# A minibinder against the phage XkdN-like protein

A phenylalanine stands out from a helix of the phage XkdN-like protein from Bacillota, near the middle of the site considered here. Around its ring lie leucines, an arginine and a second phenylalanine, with a loop on one side and a glutamate-rich tail on the other. All structures and binding outcomes described here come from computation, and none has been measured.

Target sequence: MIEKLKLKVPIDINGETVNEIPYDFDVLTAKDKINVGKKFKAAGFTGSVQELDPDYHLFIFAEAVIKADKNITEQDVMRMSMKDTITASSLVRNYFFLDSEEFYRTITSEEESPK

Starting binder, 75 residues: SYRFLKIMERLKRALEKKGMKNIPEYLRQAALLYEPPLEEAIKLEAKGRKKAAKRAIEIGERALYKVIAFVESNQ

The predicted pose of the binder on its target:
Amino acid sequence: MIEKLKLKVPIDINGETVNEIPYDFDVLTAKDKINVGKKFKAAGFTGSVQELDPDYHLFIFAEAVIKADKNITEQDVMRMSMKDTITASSLVRNYFFLDSEEFYRTITSEEESPK
Amino acid sequence: SYRFLKIMERLKRALEKKGMKNIPEYLRQAALLYEPPLEEAIKLEAKGRKKAAKRAIEIGERALYKVIAFVESNQ
């Protein structure tokens, strides 16, 4: 599913100032993860637990953006402010490790489960 | 809480066993993962929703155990 990140600091993409960026984690494949990992290591990041590294998170987020909109480049994503990259890192970290569906159902339910 | 601290200590030991550098940063990242479930559990408890609060904590703990399993399984 394509989701939107609302930017705290707008950026220019293709000559337009935008205040949100589309992304889709659900279309990422194992091949995508491997290719992003290779890119991450080529940038000099080695010996890291990637899934806990905020720099790796940004590379994964950029891939999810490109999958959602092929007219957006990795360089476009890398122009995000530091504030917005912290949010993007949290989105990726939660996607890797937090059951977002169960968590959302837990916090929005009004009834105590009998079990 | 007691369980959180024990889980974080286990993660620290798993990272040390792997010879990881910058372990405090990895522990900080794991703590950030736990923070939303904890914050919501506190709110749920304040509303009297004790089972939901417990479930939120369990979700956060499971996320931390996934991190530990990932660290332990990667060579």
């Amino acid at each position: 599913m394509i989701e939107k990140l609302k930017l705290k600091v707008p950026i220019d993409i293709n000559g337009e100032t935008v205040n949100e960026i589309p992304y889709d984690f659900d279309v990422l494949t194992a091949k995508d993860k491997i290719n992003v990992g290779k890119k991450f290591k080529a940038a000099g990041f080695t010996g890291s637990v990637q899934e806990l590294d905020p720099d790796y998170h940004l590379f994964i987020f950029a891939e999810a953006v490109i999958k959602a909109d092929k007219n957006i480049t990795e360089q476009d994503v890398m122009r995000m402010s530091m504030k917005d990259t912290i949010t993007a890192s949290s989105l990726v970290r939660n996607y890797f490790f937090l059951d977002s569906e169960e968590f959302y159902r837990t916090i929005t339910s009004e009834e105590e489960s009998p079990k | 809480s007691y369980r959180f601290l024990k889980i974080m200590e286990r993660l620290k030991r798993a990272l040390e066993k792997k010879g990881m550098k910058n372990i405090p940063e990895y522990l900080r990242q794991a703590a950030l993962l736990y923070e939303p479930p904890l914050e919501e559990a506190i709110k749920l408890e304040a509303k009297g929703r004790k089972k939901a609060a417990k479930r939120a904590i369990e979700i956060g703990e499971r996320a931390l155990y996934k991190v530990i399993a990932f660290v332990e399984s990667n060579q």

The central ring is the target's Phe97, and the binder meets the site mainly with its second and third helices. Each trial makes one mutation in the parent, the best design so far, and is judged against it.

## The surface around Phe103

Trial 1 makes p.Glu40Ala in the binder's second helix, where the glutamate lies against the target's Phe103 and Ile107. The mutation is predicted to be helpful. Alanine keeps the contact with Phe103 and no longer reaches Ile107. A carboxylate beside two nonpolar side chains may give up water without finding a partner, so a plain methyl group probably suits the spot better. The variant becomes the parent.

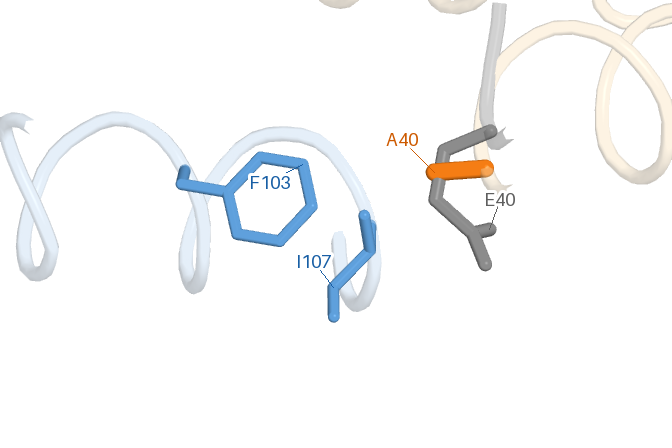
Binder mutation p.Glu40Ala beside Phe103 and Ile107, with the old side chain in gray, the new one in orange and target residues in blue. In every panel, a dashed line is a polar contact in that particular model; the description keeps to bonds found in a majority of the models.

Trial 2, p.Ile59Pro, changes a third-helix residue that rests on the target's Glu102 and Phe103. This is predicted to be very harmful, and the variant cannot be placed reliably on the target. Proline lacks the amide hydrogen that a helix needs, so it probably distorts the backbone as well as removing a branched hydrophobic contact. Ile59 stays.

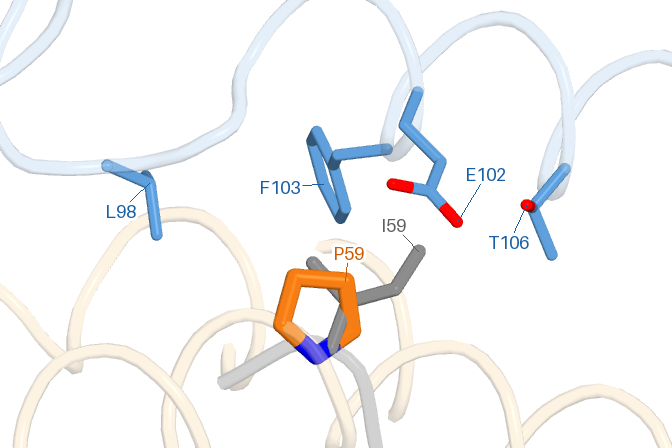
Binder mutation p.Ile59Pro near the target's Leu98, Glu102, Phe103 and Thr106.

## Phe97 and the loop from Gly47 to Leu52

Further along the third helix, Val67 touches both Leu52 and Phe97 of the target. Trial 3 lengthens it by one carbon with p.Val67Ile, a change predicted to be harmful. Isoleucine meets the same partners and gains no others. The likely explanation is that valine already fills the available space, and it is retained.

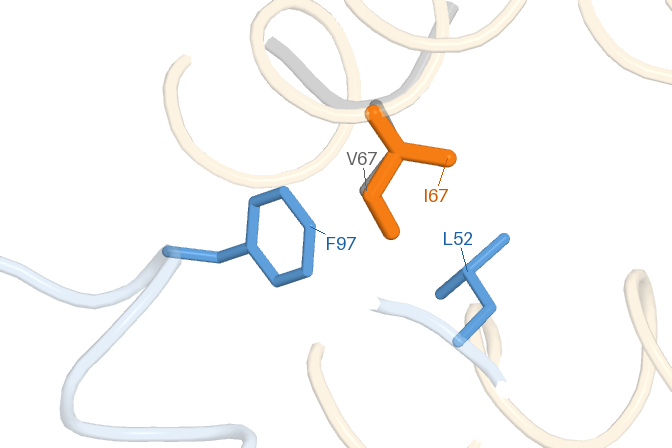
Binder mutation p.Val67Ile with the target's Leu52 and Phe97.

In trial 4, p.Leu33Gln replaces a second-helix leucine that sits against the target's Arg93 and Phe97. The effect is predicted to be severely harmful, and no dependable binding arrangement emerges. Leucine can cover both an aromatic ring and the hydrocarbon stem of an arginine, whereas a polar amide is presumably costly to bury there. The parent keeps Leu33.

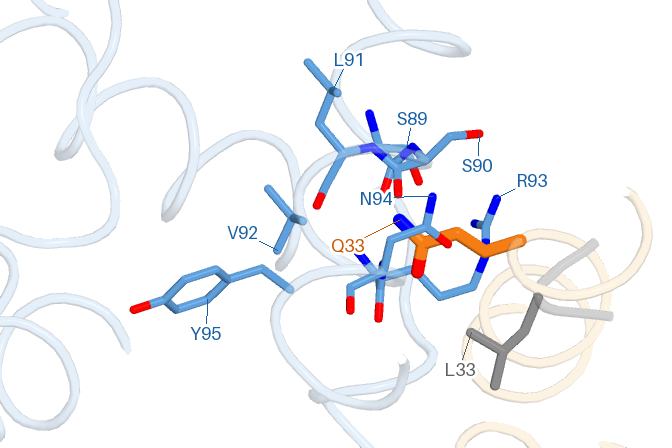
Binder mutation p.Leu33Gln, laid onto the parent's pose, beside the target's Ser89 to Tyr95, including Arg93.

The binder's Phe70, late in the third helix, leans on Val49 and Glu51 in the target's loop. Trial 5 introduces p.Phe70Val, which is predicted to be very helpful. Valine gives up Val49, stays in touch with Glu51 and now meets Phe97. Removing the bulky ring may let this end of the helix settle closer to the central phenylalanine. Val70 joins Ala40 in the new parent.

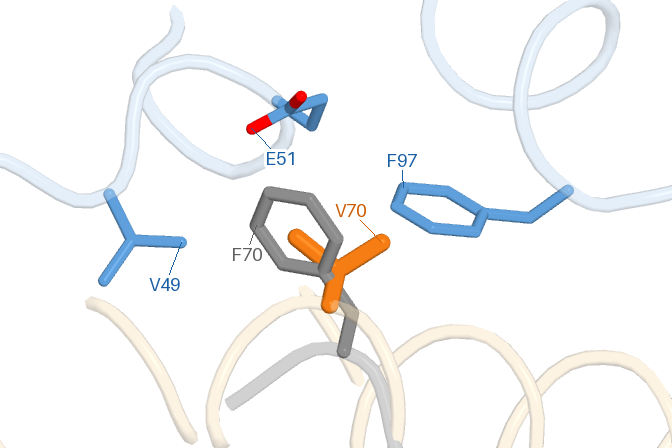
Binder mutation p.Phe70Val among the target's Val49, Glu51 and Phe97.

Trial 6 tests p.Tyr26Phe in the second helix. The tyrosine ring lies against the target's Val49 and Leu52, and the residue also hydrogen bonds to the backbone of Val49. Removing its hydroxyl is predicted to be harmful. Phenylalanine keeps the ring contacts and adds Ser48, while the binder's Met20 reaches Ser48 and its Val71 reaches Val49, but the hydrogen bond is gone. That bond seems to be worth more than the added packing, perhaps because it steadies the loop. Tyr26 remains.

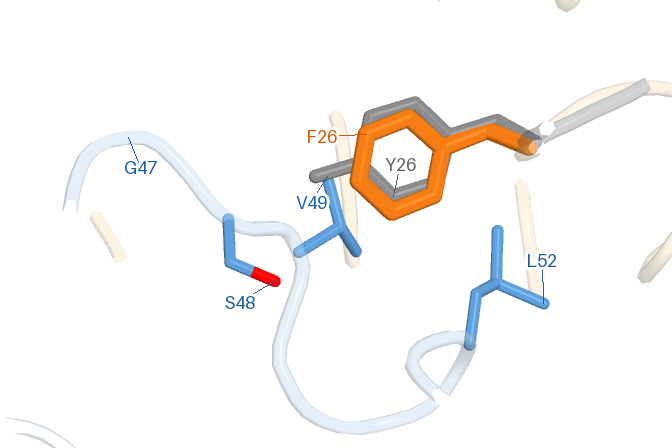
Binder mutation p.Tyr26Phe beside the target's Gly47, Ser48, Val49 and Leu52.

Near the binder's C terminus, Asn74 only grazes the target's Ser48 and Val49. Trial 7, p.Asn74Gln, is predicted to be harmless, with no real gain either. Glutamine brushes the same residues; elsewhere, the binder's Val71 picks up Val49 and its Val70 loses Glu51. One amide probably serves as well as another at so peripheral a position, and the parent is unchanged.

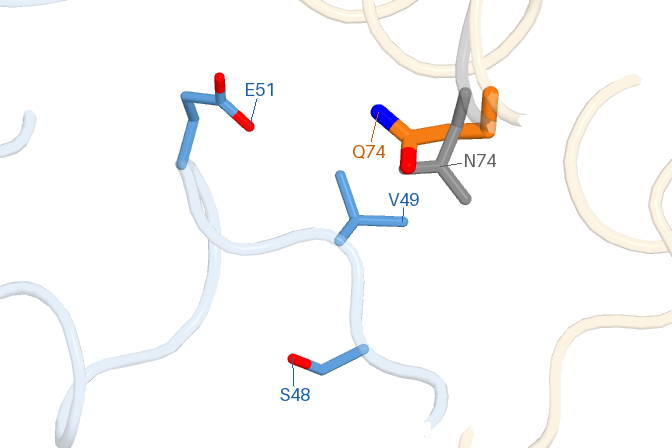
Binder mutation p.Asn74Gln near the target's Ser48, Val49 and Glu51.

## Glu102 and the target's tail

Trial 8 reverses a charge at the end of the second helix with p.Lys47Glu. The lysine has no persistent partner on the target. The reversal is predicted to be harmless and brings no advantage. Glutamate just skims the target's Pro114, and the binder's Arg49 gains hydrogen bonds to the backbone of Thr106 and Ile107. Position 47 probably faces mostly solvent, where either charge is accommodated. The mutation is not carried forward.

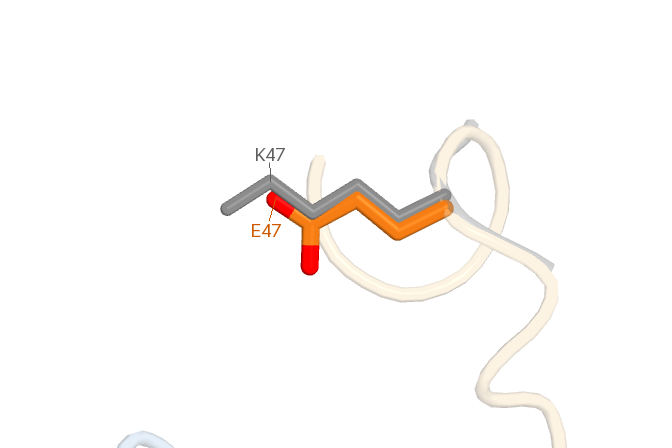
Binder mutation p.Lys47Glu, with no target residue close enough to be drawn.

Arg62, in the binder's third helix, forms a salt bridge with the target's Glu102. In trial 9, p.Arg62Thr is predicted to be harmless, leaving the design about level with the parent. Threonine makes no lasting contact with the target. Exposed ion pairs often contribute little because water competes for both charges, which may be the case here. With nothing gained, Arg62 stays.

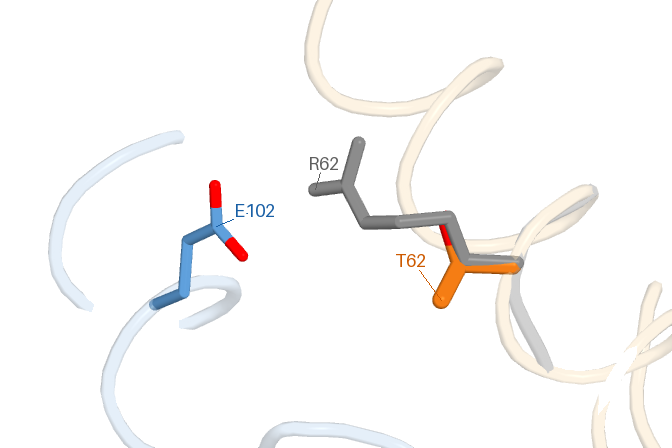
Binder mutation p.Arg62Thr opposite the target's Glu102.

Trial 10 makes p.Arg49Tyr in the loop between the binder's second and third helices. The arginine hydrogen bonds to the backbone of the target's Ser109 and lies along Glu112. The exchange is predicted to be harmless but no improvement. Tyrosine rests on Glu110 and Lys115 instead, suggesting that the tail offers alternative contacts of similar value. The parent stands.

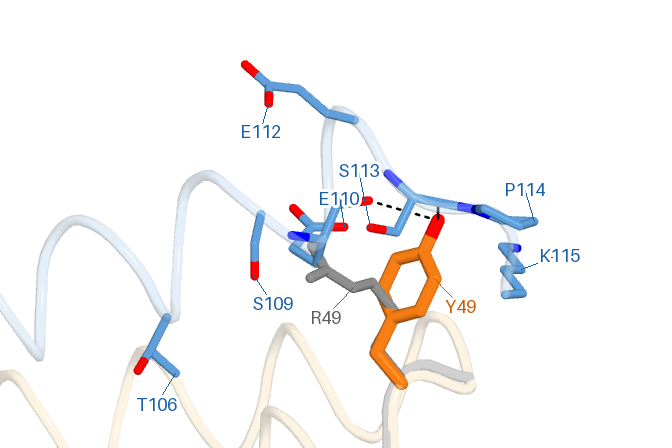
Binder mutation p.Arg49Tyr along the target's tail, including Ser109, Glu110, Glu112 and Lys115.

Trial 11 replaces the same arginine, with its links to Ser109 and Glu112, through p.Arg49Ser. This too is predicted to be harmless, essentially matching the parent. Serine touches and hydrogen bonds to the target's Glu110, which the binder's Ala52 now also meets. That cationic, aromatic and small polar residues fare alike points to a flexible tail with little preference. Arg49 is kept.

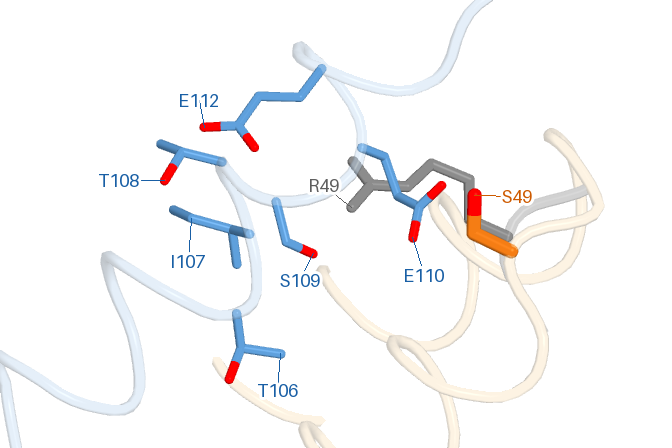
Binder mutation p.Arg49Ser near the target's Ser109, Glu110 and Glu112.

In the third helix, Ala56 makes only glancing contact with the target's Thr106. The hydroxyl added by p.Ala56Ser in trial 12 is predicted to be harmless, without benefit. Serine lightly brushes Phe103 and Thr106, so there appears to be room for the extra atom but little for it to do. Ala56 remains.

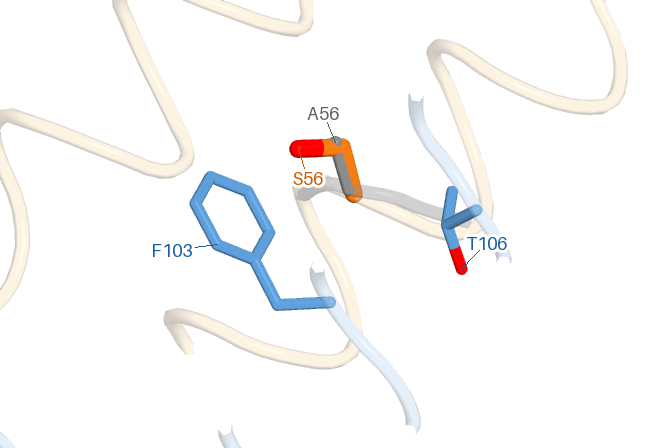
Binder mutation p.Ala56Ser near the target's Phe103 and Thr106.

## From Arg93 to Thr106, and Leu52 alongside

Trial 13 returns to the binder leucine that touches the target's Arg93 and Phe97, this time with p.Leu33Asp. The mutation is predicted to be very harmful. Aspartate lies against Arg93 and forms a salt bridge with it, but leaves Phe97. The binder's Tyr26 loses both its hydrogen bond and its packing with Val49, and Gln29 loses Leu52. New contacts, from the binder's Gln29 to Arg93, Val70 to Leu52 and Asn74 to Val49, do not compensate. Together with the glutamine variant, this suggests that position 33 needs a hydrophobic side chain even with a positive charge next door. Leu33 stays.

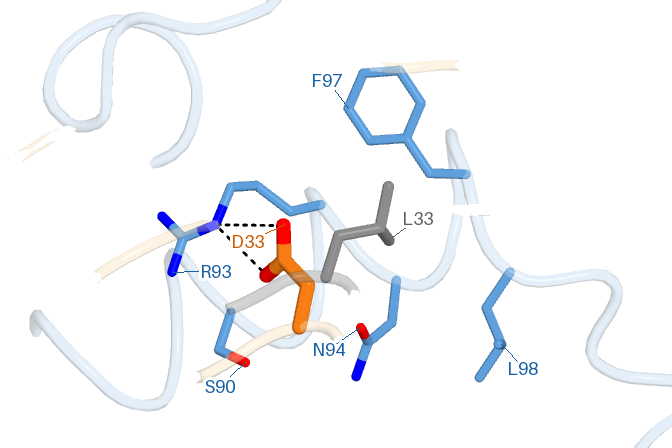
Binder mutation p.Leu33Asp beside the target's Arg93, Asn94, Phe97 and Leu98.

Ala63 sits in the middle of the third helix, against the target's Phe97. Trial 14 makes p.Ala63Pro, and the result is predicted to be strongly harmful. Proline touches Phe97 and Leu98, while the binder's Ile59 gains Thr106 and its Pro37 loses Leu98. These shifts hardly explain so large a drop, and strain from a proline within the helix is the likelier cause. The parent keeps its alanine.

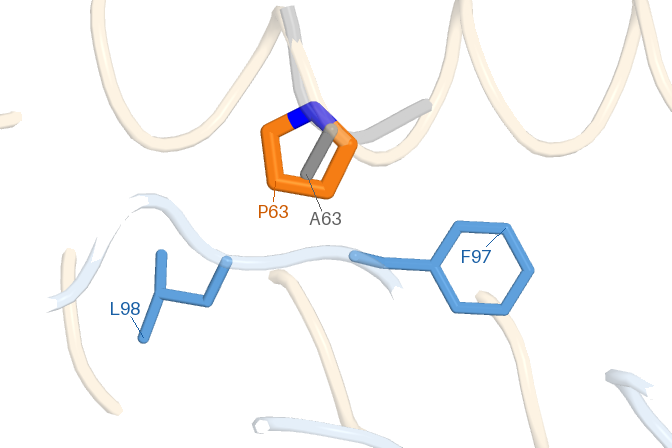
Binder mutation p.Ala63Pro against the target's Phe97 and Leu98.

Trial 15, p.Ala52Lys, alters a residue near the start of the third helix whose backbone hydrogen bonds to the target's Glu112. It is predicted to be harmless, neither gaining nor losing ground. That bond disappears, and lysine lies against Thr106 and Glu111 without forming a salt bridge. Contacts with the tail again seem interchangeable, and the mutation is not adopted.

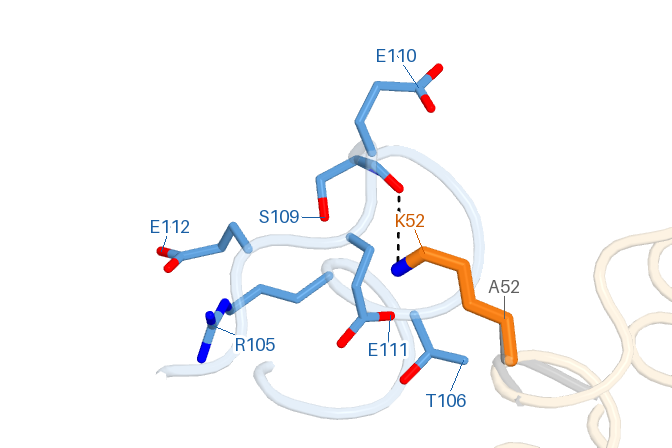
Binder mutation p.Ala52Lys near the target's Thr106, Glu111 and Glu112.

In trial 16, p.Val67Phe puts a ring where the binder's valine meets the target's Leu52 and Phe97. The substitution is predicted to be harmful. Phenylalanine keeps both partners, but the surroundings shift: the binder's Gln29 loses Leu52, Val70 gains it, and Asn74 reaches Val49. As with isoleucine, added bulk probably crowds a space that valine already fits. Val67 is retained.

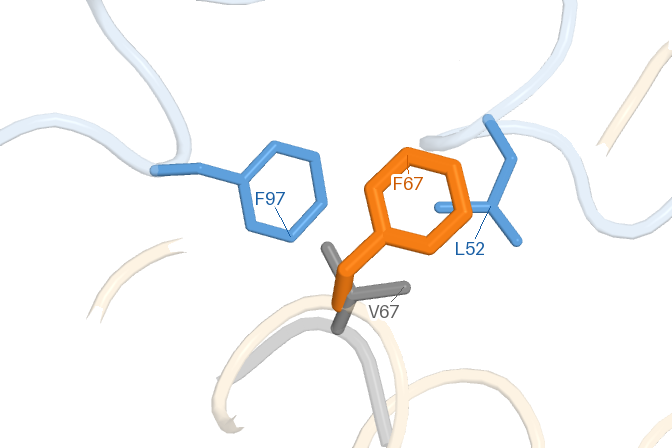
Binder mutation p.Val67Phe with the target's Leu52 and Phe97.

The neighboring Lys66 of the binder also lies along the target's Phe97. Trial 17 introduces p.Lys66Trp, which is predicted to be very harmful. Tryptophan still touches Phe97, and the binder's Leu33 gains Leu98, so the contacts do not account for the loss. Possibly a rigid indole fits less well than a flexible chain that can flank the ring while keeping its charge in water. Lys66 stays.

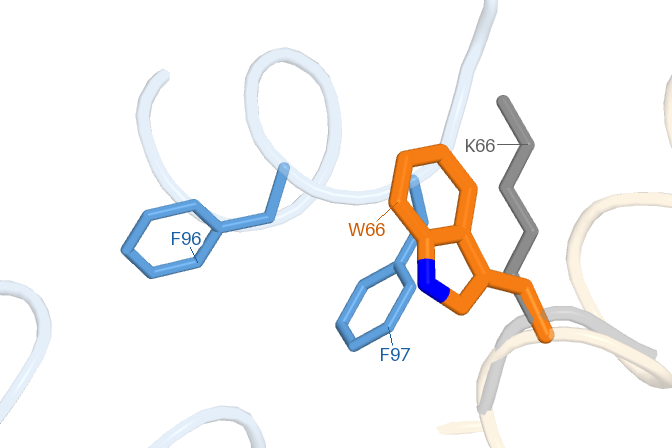
Binder mutation p.Lys66Trp beside the target's Phe96 and Phe97.

## The interface as a whole

The best design carries p.Glu40Ala and p.Phe70Val. It is predicted to be a large improvement on the starting binder, and its interface is modelled with confidence.

Final binder: SYRFLKIMERLKRALEKKGMKNIPEYLRQAALLYEPPLEAAIKLEAKGRKKAAKRAIEIGERALYKVIAVVESNQ

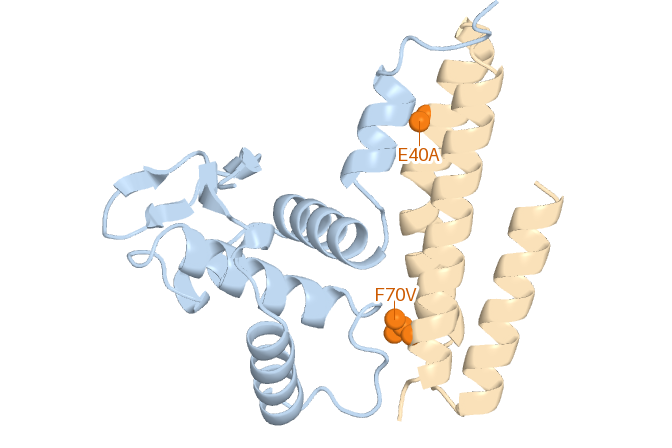
The final complex, with the target in pale blue, the binder in pale orange and the side chains changed by p.Glu40Ala and p.Phe70Val as orange spheres.

The predictions favor a close, largely nonpolar fit around the target's Phe97, supplied by the binder's Leu33, Ala63, Val67 and Val70 and flanked by the slender chain of Lys66. Over Phe103, they favor alanine to glutamate at binder position 40, alongside Pro36, Pro37 and Ile59. At the target's loop, they favor Tyr26, with its ring against Val49 and Leu52 and its hydrogen bond to the backbone.

The rim appears more permissive: the substitutions tried at binder positions 47, 49, 52, 56, 62 and 74 change little, even when a salt bridge or hydrogen bond is lost. The predictions argue against glutamine or aspartate at 33, proline at 59 or 63, and extra bulk at 66, 67 or 70. What they favor most is an intact helix presenting compact hydrophobic side chains to Phe97.